User: The target is an ArsC family reductase from Pseudomonadota, possibly one domain of it. The binder is a 64-residue minibinder. How does the starting design sit?
Target sequence: MIKLYGIKNCDTVKKSMNWLSDNNIKYQFHDYKKDGIDEEKLAEFIEKFGFEKLLNRKGTTWRQMTRDEQNKIIDNKSALELMRKKPSIIKRPIADLGSNQLIGFDIDEYQKSFCPNRN
Starting binder sequence: MLPDPERRRRIAELNIGIGILQGILDAFAHLFEDSEDPVIKFIADVLVDRFRGDKDERERLRRQ

Backbone model:
């Protein structure tokens, strides 16, 4: 079962959901703003991607932080603590296919992962 | 460098403005973070830039 993690009303998440539906791909959505994300799952994502790929540095949550505050986020541990306190800073969506995971929405990555053997 | 009384006054003014901006950003956090509407994004950019700038200036003054 494919799981899509994110925040339901985020425009990028809507694009991913629309693409999956348009391509008849079934998925289960987990809204981590509404339902939270457990610490074990968050740690799993950080271990697999590294914290630099998971931090949404373009969003308002990161940009509200001073340079000194931002400079304290130096490893997976400090990033995990920040993400627990401010879940909106986690990049979205995250598509978990089991053997593979995708961050954000990129049509080429989605086609390669969900539609293999296309020319 | 600002003299101590003037520096303390400026920090107090920054604290007031930072508190107001924090309240606005918290109240509209969902709207500002999740919207692709260009008018909303512009407003968010202005408020966030001012908020961060005020916090940076407060930190700079505290180090003096």
């Amino acid at each position: 079962m494919i799981k899509l993690y994110g925040i339901k009303n985020c425009d990028t998440v809507k694009k991913s959901m629309n693409w999956l539906s348009d391509n008849n791909i079934k998925y289960q959505f987990h809204d981590y703003k509404k339902d939270g994300i457990d610490e074990e799952k968050l740690a799993e994502f950080i271990e697999k991607f590294g914290f630099e790929k998971l931090l949404n540095r373009k969003g308002t949550t990161w940009r509200q932080m001073t340079r000194d505050e931002q400079n304290k986020i130096i490893d997976n541990k400090s990033a995990l603590e920040l993400m627990r306190k401010k879940p909106s800073i986690i990049k979205r969506p995250i598509a978990d296919l089991g053997s593979n995971q995708l961050i954000g929405f990129d049509i080429d990555e989605y086609q390669k992962s969900f539609c293999p053997n296309r020319n | 460098m600002l003299p101590d009384p003037e520096r303390r006054r400026r920090i107090a003014e920054l604290n007031i403005g930072i508190g107001i901006l924090q309240g606005i950003l918290d109240a509209f956090a969902h709207l500002f973070e999740d919207s692709e509407d260009p008018v909303i994004k512009f407003i968010a950019d202005v408020l966030v830039d001012r908020f961060r700038g005020d916090k940076d200036e407060r930190e700079r003054l505290r180090r003096q």

Advisor: Two binder helices lie against the target. On helix 1, Leu25 rests on target Gln64, His30 hydrogen-bonds to Lys33, and Glu33 hydrogen-bonds to Thr60 and Thr61 while pairing with Arg92, as does Asp34. In the loop, Glu36 pairs with Lys15. On helix 2, Asp45 and Asp49 form salt bridges with Arg63, Lys55 with Glu69, and binder Arg63 with Asp68. Structures and outcomes alike are computed: a model scores predicted interfaces, and nothing here is measured.

User: Asp56 sits on helix 2 near target Thr66. Is D56E predicted to be a gain-of-affinity substitution?

Advisor: Yes, predicted affinity improves, and this candidate becomes the best design so far. Asp56 only touches Thr66; Glu56 keeps that contact and its side chain also hydrogen-bonds to the backbone of Arg67. Glu59 gains a hydrogen bond to Thr66, while Glu33 loses its salt bridge with Arg92. The longer acid probably helps by reaching further.

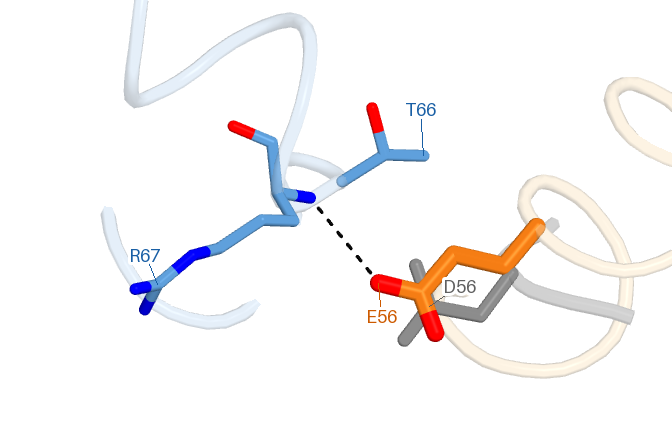
D56E beside target Thr66 and Arg67, with the old side chain gray, the new one orange and the target's residues blue. Throughout, dashed lines are the polar contacts of just the one model drawn; the text follows the consensus of the predictions, so the two can differ.

User: Next, L25F/A29F/A44V/F51Y, two substitutions on each helix. Is the binder predicted to be weaker or stronger with them?

Advisor: Stronger, by a large predicted margin, so all four are carried forward. Phe25 and Tyr51 still rest on Gln64, as Leu25 and Phe51 did. Ala29 had no steady contact, whereas Phe29 covers Ile7, Lys33 and Ser88. Val44 adds a light touch on Arg63 to the one on Thr60. Glu33 regains its salt bridge with Arg92, and Asp34 trades its own for a hydrogen bond to the backbone of Asp11. The added hydrophobic surface at position 29 is a likely contributor, but the four changes cannot be separated.

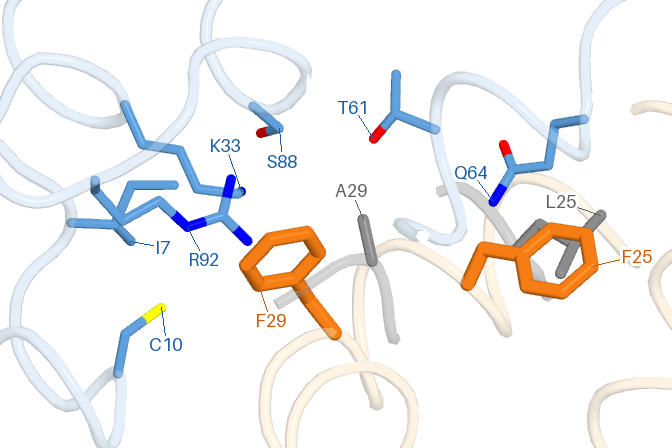
L25F and A29F near target Ile7, Lys33, Gln64 and Ser88.

User: Report the expected binding outcome of Q22M/F29M/E33D/Y51K relative to the best design so far.

Advisor: Likely much impaired, so the best design stays as it was. The residues being replaced include Phe29 on its Ile7, Lys33 and Ser88 patch, Glu33 between Thr60 and Arg92, and Tyr51 on Gln64; Gln22 makes only slight contact. The model finds no dependable arrangement for this candidate, so its new contacts cannot be read, nor can the loss be pinned on one substitution.

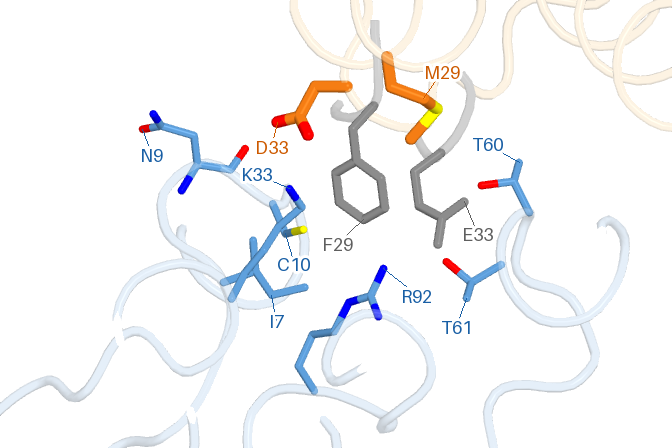
E33D and F29M laid onto the earlier design's pose, near target Ile7, Lys33, Thr60 and Arg92.

User: Phe32 is near the end of helix 1, lightly touching target Thr60. With respect to the target, is the F32Y candidate predicted to bind more tightly than the best design so far?

Advisor: No; predicted binding is weaker, and Phe32 stays. Tyr32 actually makes fuller contact with Thr60, and Val48 gains contact with Thr60 and Gln64. But Glu33 leaves Gly59, and Asp34 loses its hydrogen bond to the backbone of Asp11. The added polar hydroxyl may not suit this spot.

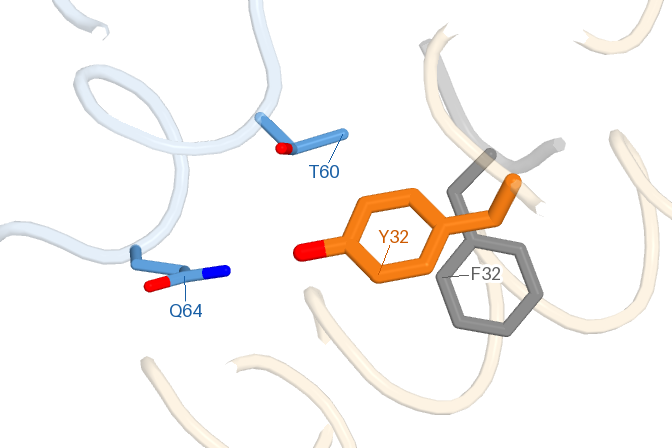
F32Y near target Thr60 and Gln64.

User: Is Q22N/F29M/D45Y/K55R predicted to be harmful or helpful?

Advisor: Harmful, apparently, and strongly so; none of it is kept. Arg55 reproduces every contact of Lys55: the Glu69 salt bridge, the hydrogen bond to the backbone of Gln64 and the packing against Thr66. Elsewhere, Met29 retains only slight contact, with Thr60 and Gln64, Tyr45 gives up Asp45's salt bridge with Arg63, and Asn22 touches nothing steadily. Those losses may matter more than K55R, though the group does not prove it.

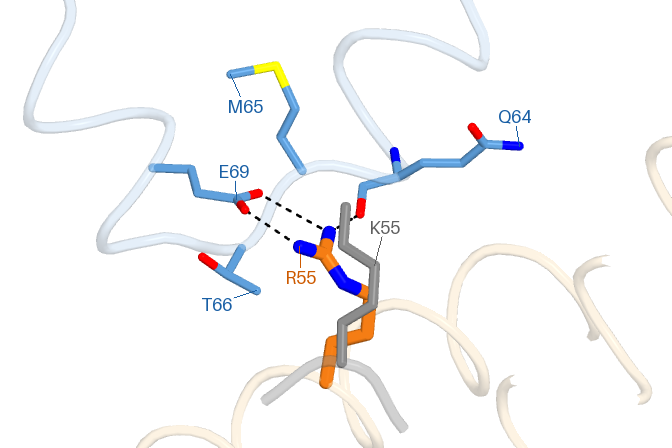
K55R near target Gln64, Thr66 and Glu69.

User: Back to position 32 with a smaller residue. Is F32T predicted to be a gain-of-affinity substitution?

Advisor: No, it reduces predicted affinity, so Phe32 remains. Thr32 still grazes Thr60, and Glu33 even gains hydrogen bonds to Thr61, so the contacts do not explain the result. Like Tyr, Thr is more polar than Phe, which suggests that the position favors a purely hydrophobic side chain.

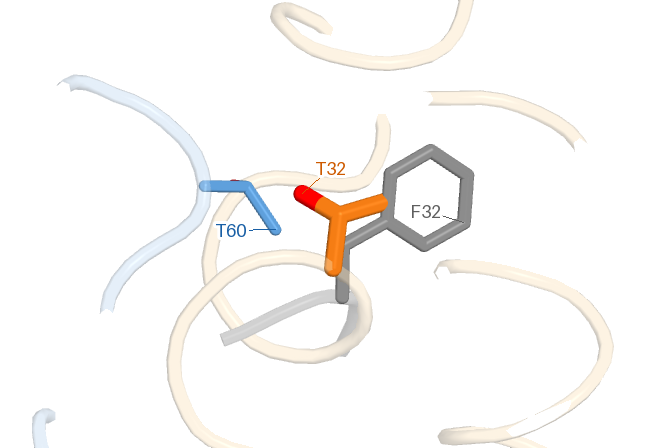
F32T near target Thr60.

User: Lys55 sits on helix 2 opposite target Glu69. Weaker or stronger, by prediction: the binder with K55E?

Advisor: Much weaker, so Lys55 is retained. Lys55 pairs with Glu69, hydrogen-bonds to the backbone of Gln64 and packs against Thr66. Glu55 keeps only a slight touch on Thr66. The likely reason is charge: an acid cannot form a salt bridge with Glu69.

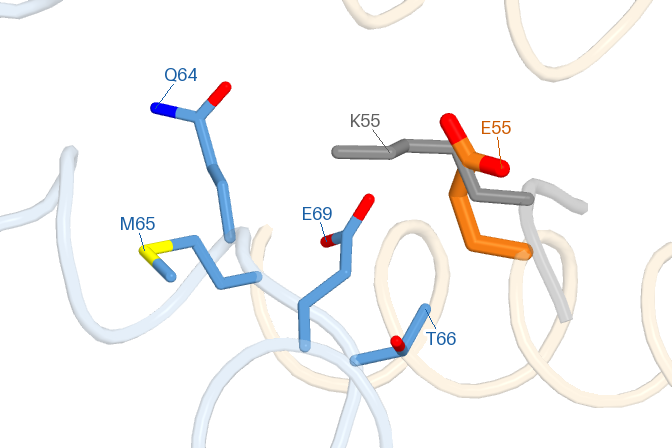
K55E near target Gln64, Thr66 and Glu69.

User: Report the expected binding outcome of Q22Y/F32N/E33L/R52H relative to the best design so far.

Advisor: Likely much impaired, and the best design is unchanged. Before the change, Glu33 holds Thr60 and Arg92, while Arg52 rests on Met65 and Thr66 with its positive charge close to Arg67. No trustworthy pose emerges afterwards. Leu33 could not pair with Arg92, which may contribute, but four substitutions arrive together.

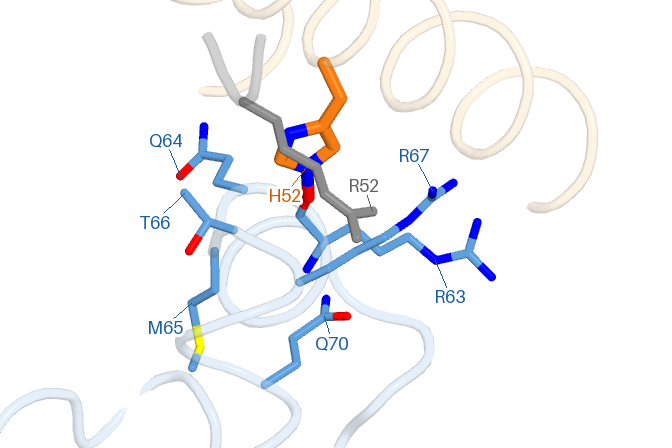
R52H near target Met65, Thr66 and Arg67.

User: With respect to the target, is E33N/D45Y/R52N/E59N predicted to bind more tightly than the best design so far?

Advisor: No; predicted binding is far weaker, and nothing is carried forward. Asn33 keeps the hydrogen bonds to Thr60 but loses the salt bridge with Arg92. Tyr45 loses the one with Arg63, and Asn59 loses its hydrogen bond to Thr66. Asn52 does gain hydrogen bonds to the backbones of Arg63 and Met65. The shared theme is lost charge pairing, a plausible cause that the group cannot assign to any one position.

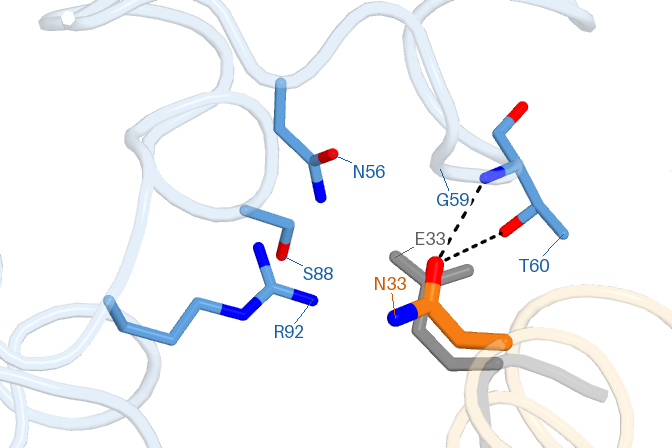
E33N near target Gly59, Thr60 and Arg92.

User: Val48, on helix 2, rests on target Arg63. Is V48F predicted to be harmful or helpful?

Advisor: Harmful, apparently, by a wide predicted margin; Val48 stays. Phe48 touches more of the target, reaching Thr60 and Gln64 as well as Arg63, and Gln22 and Arg52 gain hydrogen bonds. The listed contacts therefore do not explain the drop. Perhaps the larger side chain fits poorly.

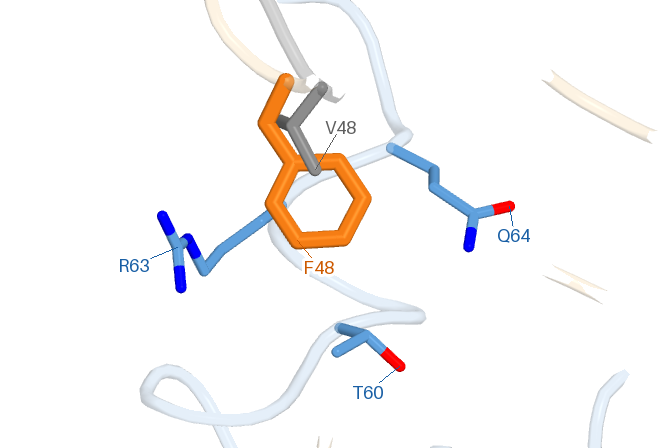
V48F near target Thr60, Arg63 and Gln64.

User: Is R52V predicted to be a gain-of-affinity substitution?

Advisor: Yes, predicted affinity improves, and R52V joins the best design so far. Arg52 packs on Met65 and Thr66 but places its positive charge near Arg67. Val52 rests on Gln64 and Thr66 without that charge. Glu56 loses its hydrogen bond to the backbone of Arg67, yet the candidate still comes out ahead. Relief from like-charge repulsion is a reasonable inference.

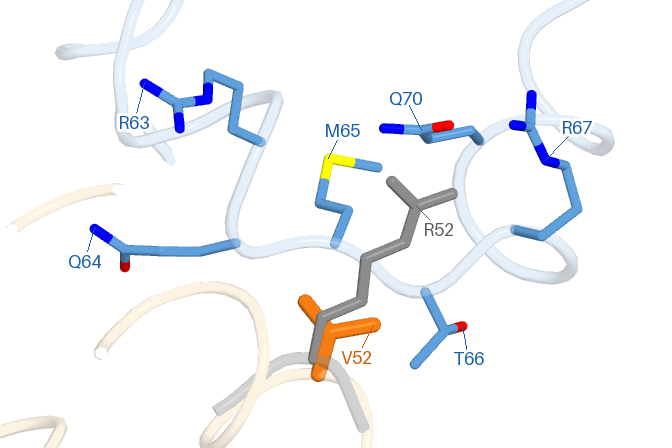
R52V near target Gln64, Met65, Thr66 and Arg67.

User: His30 sits on helix 1 near target Lys8 and Asn9. Weaker or stronger, by prediction: the binder with H30Y?

Advisor: Much weaker, so His30 is kept. Its side chain hydrogen-bonds to the backbone of Lys8 and packs against Asn9. Tyr30 spreads over Ile7, Asn9 and Lys33 but loses the hydrogen bond. That lost polar contact may outweigh the extra surface.

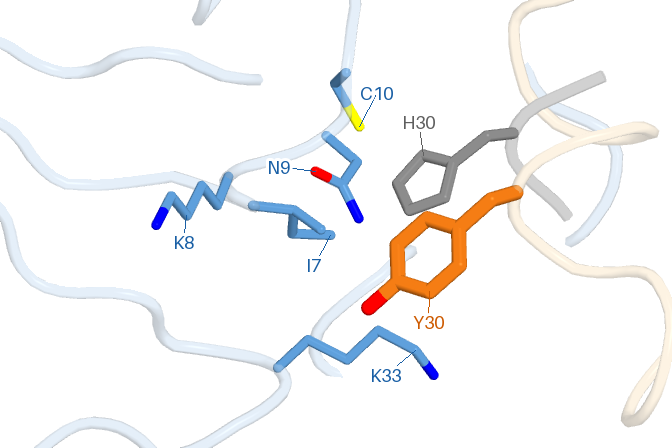
H30Y near target Ile7, Lys8, Asn9 and Lys33.

User: Report the expected binding outcome of F25Y/V52I/E59R/R63E relative to the best design so far.

Advisor: Likely much impaired, with nothing carried forward. Phe25 and Val52 both rest on Gln64, Glu59 hydrogen-bonds to Thr66, and binder Arg63 pairs with Asp68. The candidate has no reliable predicted pose. R63E would set an acid near Asp68, a plausible problem, but its share cannot be isolated.

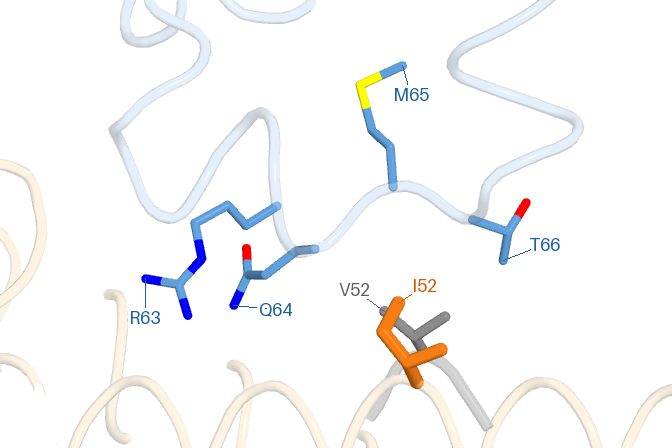
V52I near target Gln64, Met65 and Thr66.

User: With respect to the target, is the F29P candidate predicted to bind more tightly than the best design so far?

Advisor: No; predicted binding is far weaker, and Phe29 stays. Pro29 only grazes Lys33, abandoning Ile7 and Ser88. His30 loses its hydrogen bond to the backbone of Lys8, and Asp34 its own to Asp11, though Asp34 now pairs with Arg92. Proline lacks Phe's broad aromatic surface and tends to disrupt helices, so both may contribute.

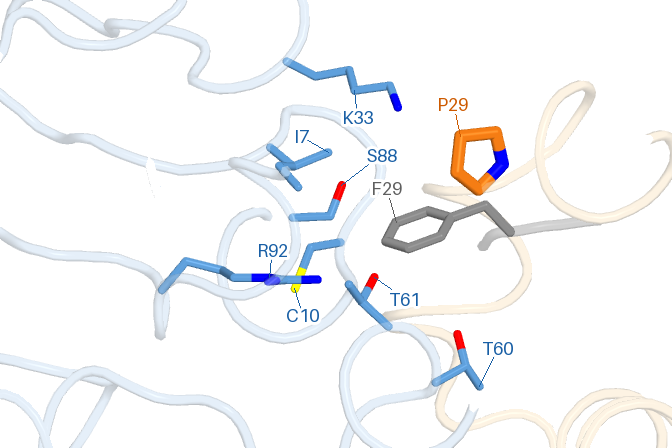
F29P near target Ile7, Lys33, Ser88 and Arg92.

User: Val44 is on helix 2, lightly touching target Thr60 and Arg63. Is V44M predicted to be harmful or helpful?

Advisor: Harmful, apparently, so Val44 remains. Met44 makes fuller contact with the same two residues, so the contacts do not account for the loss. The longer side chain may simply be less well accommodated.

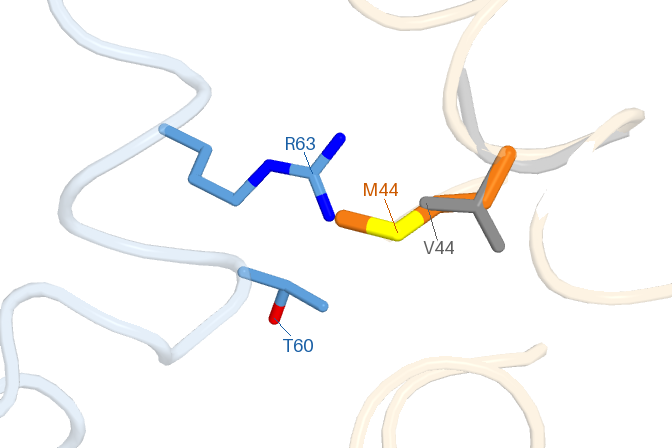
V44M near target Thr60 and Arg63.

User: Is V48K predicted to be a gain-of-affinity substitution?

Advisor: No, it reduces predicted affinity substantially, and Val48 is kept again. Lys48 touches Arg63 and Gln64, but brings a positive charge close to Arg63. Repulsion is a likely cost; like Phe, Lys is also larger than Val.

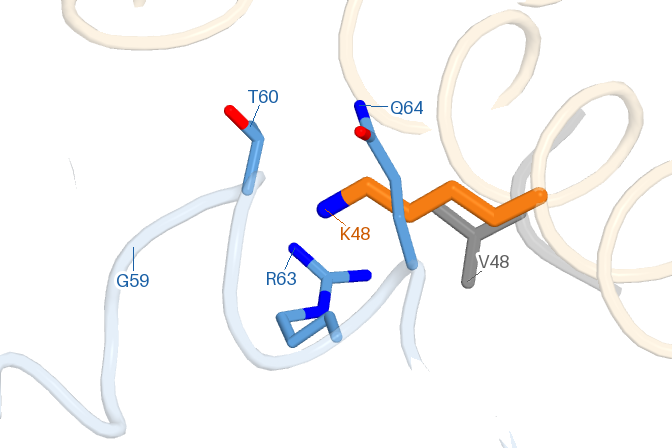
V48K near target Thr60, Arg63 and Gln64.

User: Weaker or stronger, by prediction: the binder with F29P/V44A/V52R/E56D?

Advisor: Much weaker, and the best design holds. Pro29 again only brushes Lys33, Ala44 loses its touch on Arg63, Arg52 returns its charge to the neighborhood of Arg67, and Asp56 has only slight contact with Thr66 and Arg67. F29P alone is already predicted to be far weaker, so it may account for much of this; the other shares are unknown.

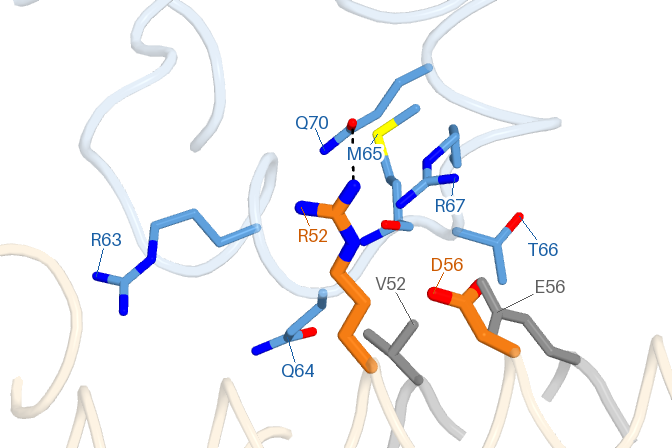
V52R and E56D near target Gln64, Met65, Thr66 and Arg67.

User: Report the expected binding outcome of Q22T/F29E/D34R/E56Y relative to the best design so far.

Advisor: Likely much impaired, so nothing changes. Phe29 covers Ile7, Lys33 and Ser88, while Asp34 packs on Cys10 and Asp11 and hydrogen-bonds to the backbone of Asp11. The new arrangement cannot be predicted with confidence. Replacing Phe29's hydrophobic surface with a charge may hurt, but the group hides each contribution.

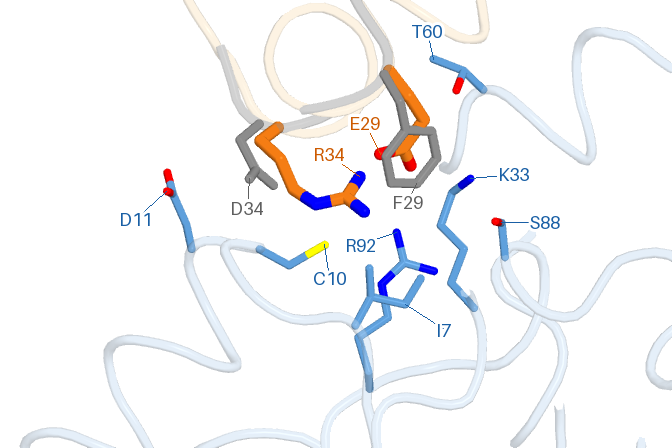
D34R and F29E laid onto the earlier design's pose, near target Ile7, Asp11, Lys33 and Ser88.

User: With respect to the target, is F25L/F29A/Y51F/V52R predicted to bind more tightly than the best design so far?

Advisor: No; predicted binding is far weaker. Leu25 and Phe51 still rest on Gln64, but Ala29 loses all steady contact with the target. Arg52 gains hydrogen bonds to the backbones of Arg63 and Met65, yet sits near Arg67 again. Lost surface at 29 and renewed repulsion at 52 are the likelier causes, though they are not separated here.

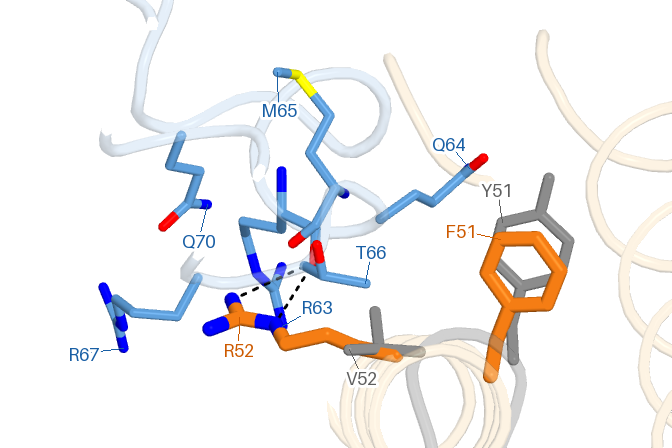
V52R and Y51F near target Arg63, Gln64, Met65 and Arg67.

User: Which design stands at the end?

Advisor: The one carrying D56E, L25F/A29F/A44V/F51Y and R52V, predicted to bind far more strongly than the start.
Final binder sequence: MLPDPERRRRIAELNIGIGILQGIFDAFFHLFEDSEDPVIKFIVDVLVDRYVGDKEERERLRRQ

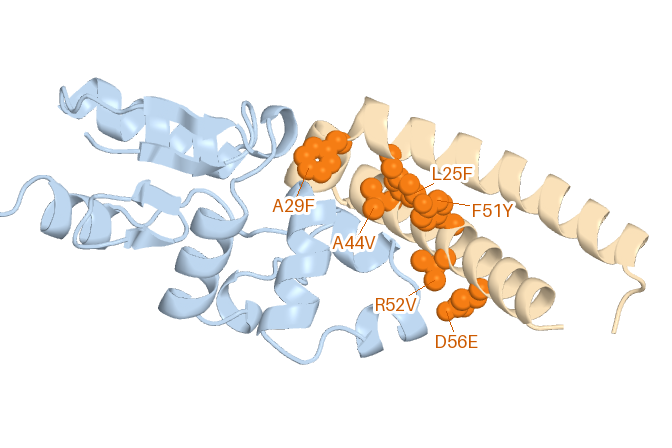
The whole final complex, target pale blue and binder pale orange, with the side chains that differ from the start as orange spheres.

User: So what does this target want from a binder?

Advisor: On helix 1, the predictions favor a broad hydrophobic side chain at 29, over Ile7, Lys33 and Ser88; Phe serves, and proline is the clearest thing to avoid. They favor His at 30, beside Lys8 and Asn9, and Phe rather than Tyr or Thr at 32. An acid at 33 suits Thr60 and Arg92, and Asp34 suits the backbone of Asp11, but those two positions were only changed within groups.

On helix 2, position 55 needs a positive charge for Glu69. Lys is favored; Arg keeps the contacts but is untested alone, and Glu should be avoided. Compact Val is favored at 48 over Phe or Lys, and at 44 over Met. Position 52 prefers uncharged Val to Arg near Arg67, and 56 prefers Glu to Asp.

With less certainty, aromatic residues at 25 and 51 suit Gln64, while Asp45, Glu59 and Arg63 on the binder complement Arg63, Thr66 and Asp68 on the target. Above all, match charges, and do not count contacts alone: several candidates touch more of the target yet are predicted to bind less well.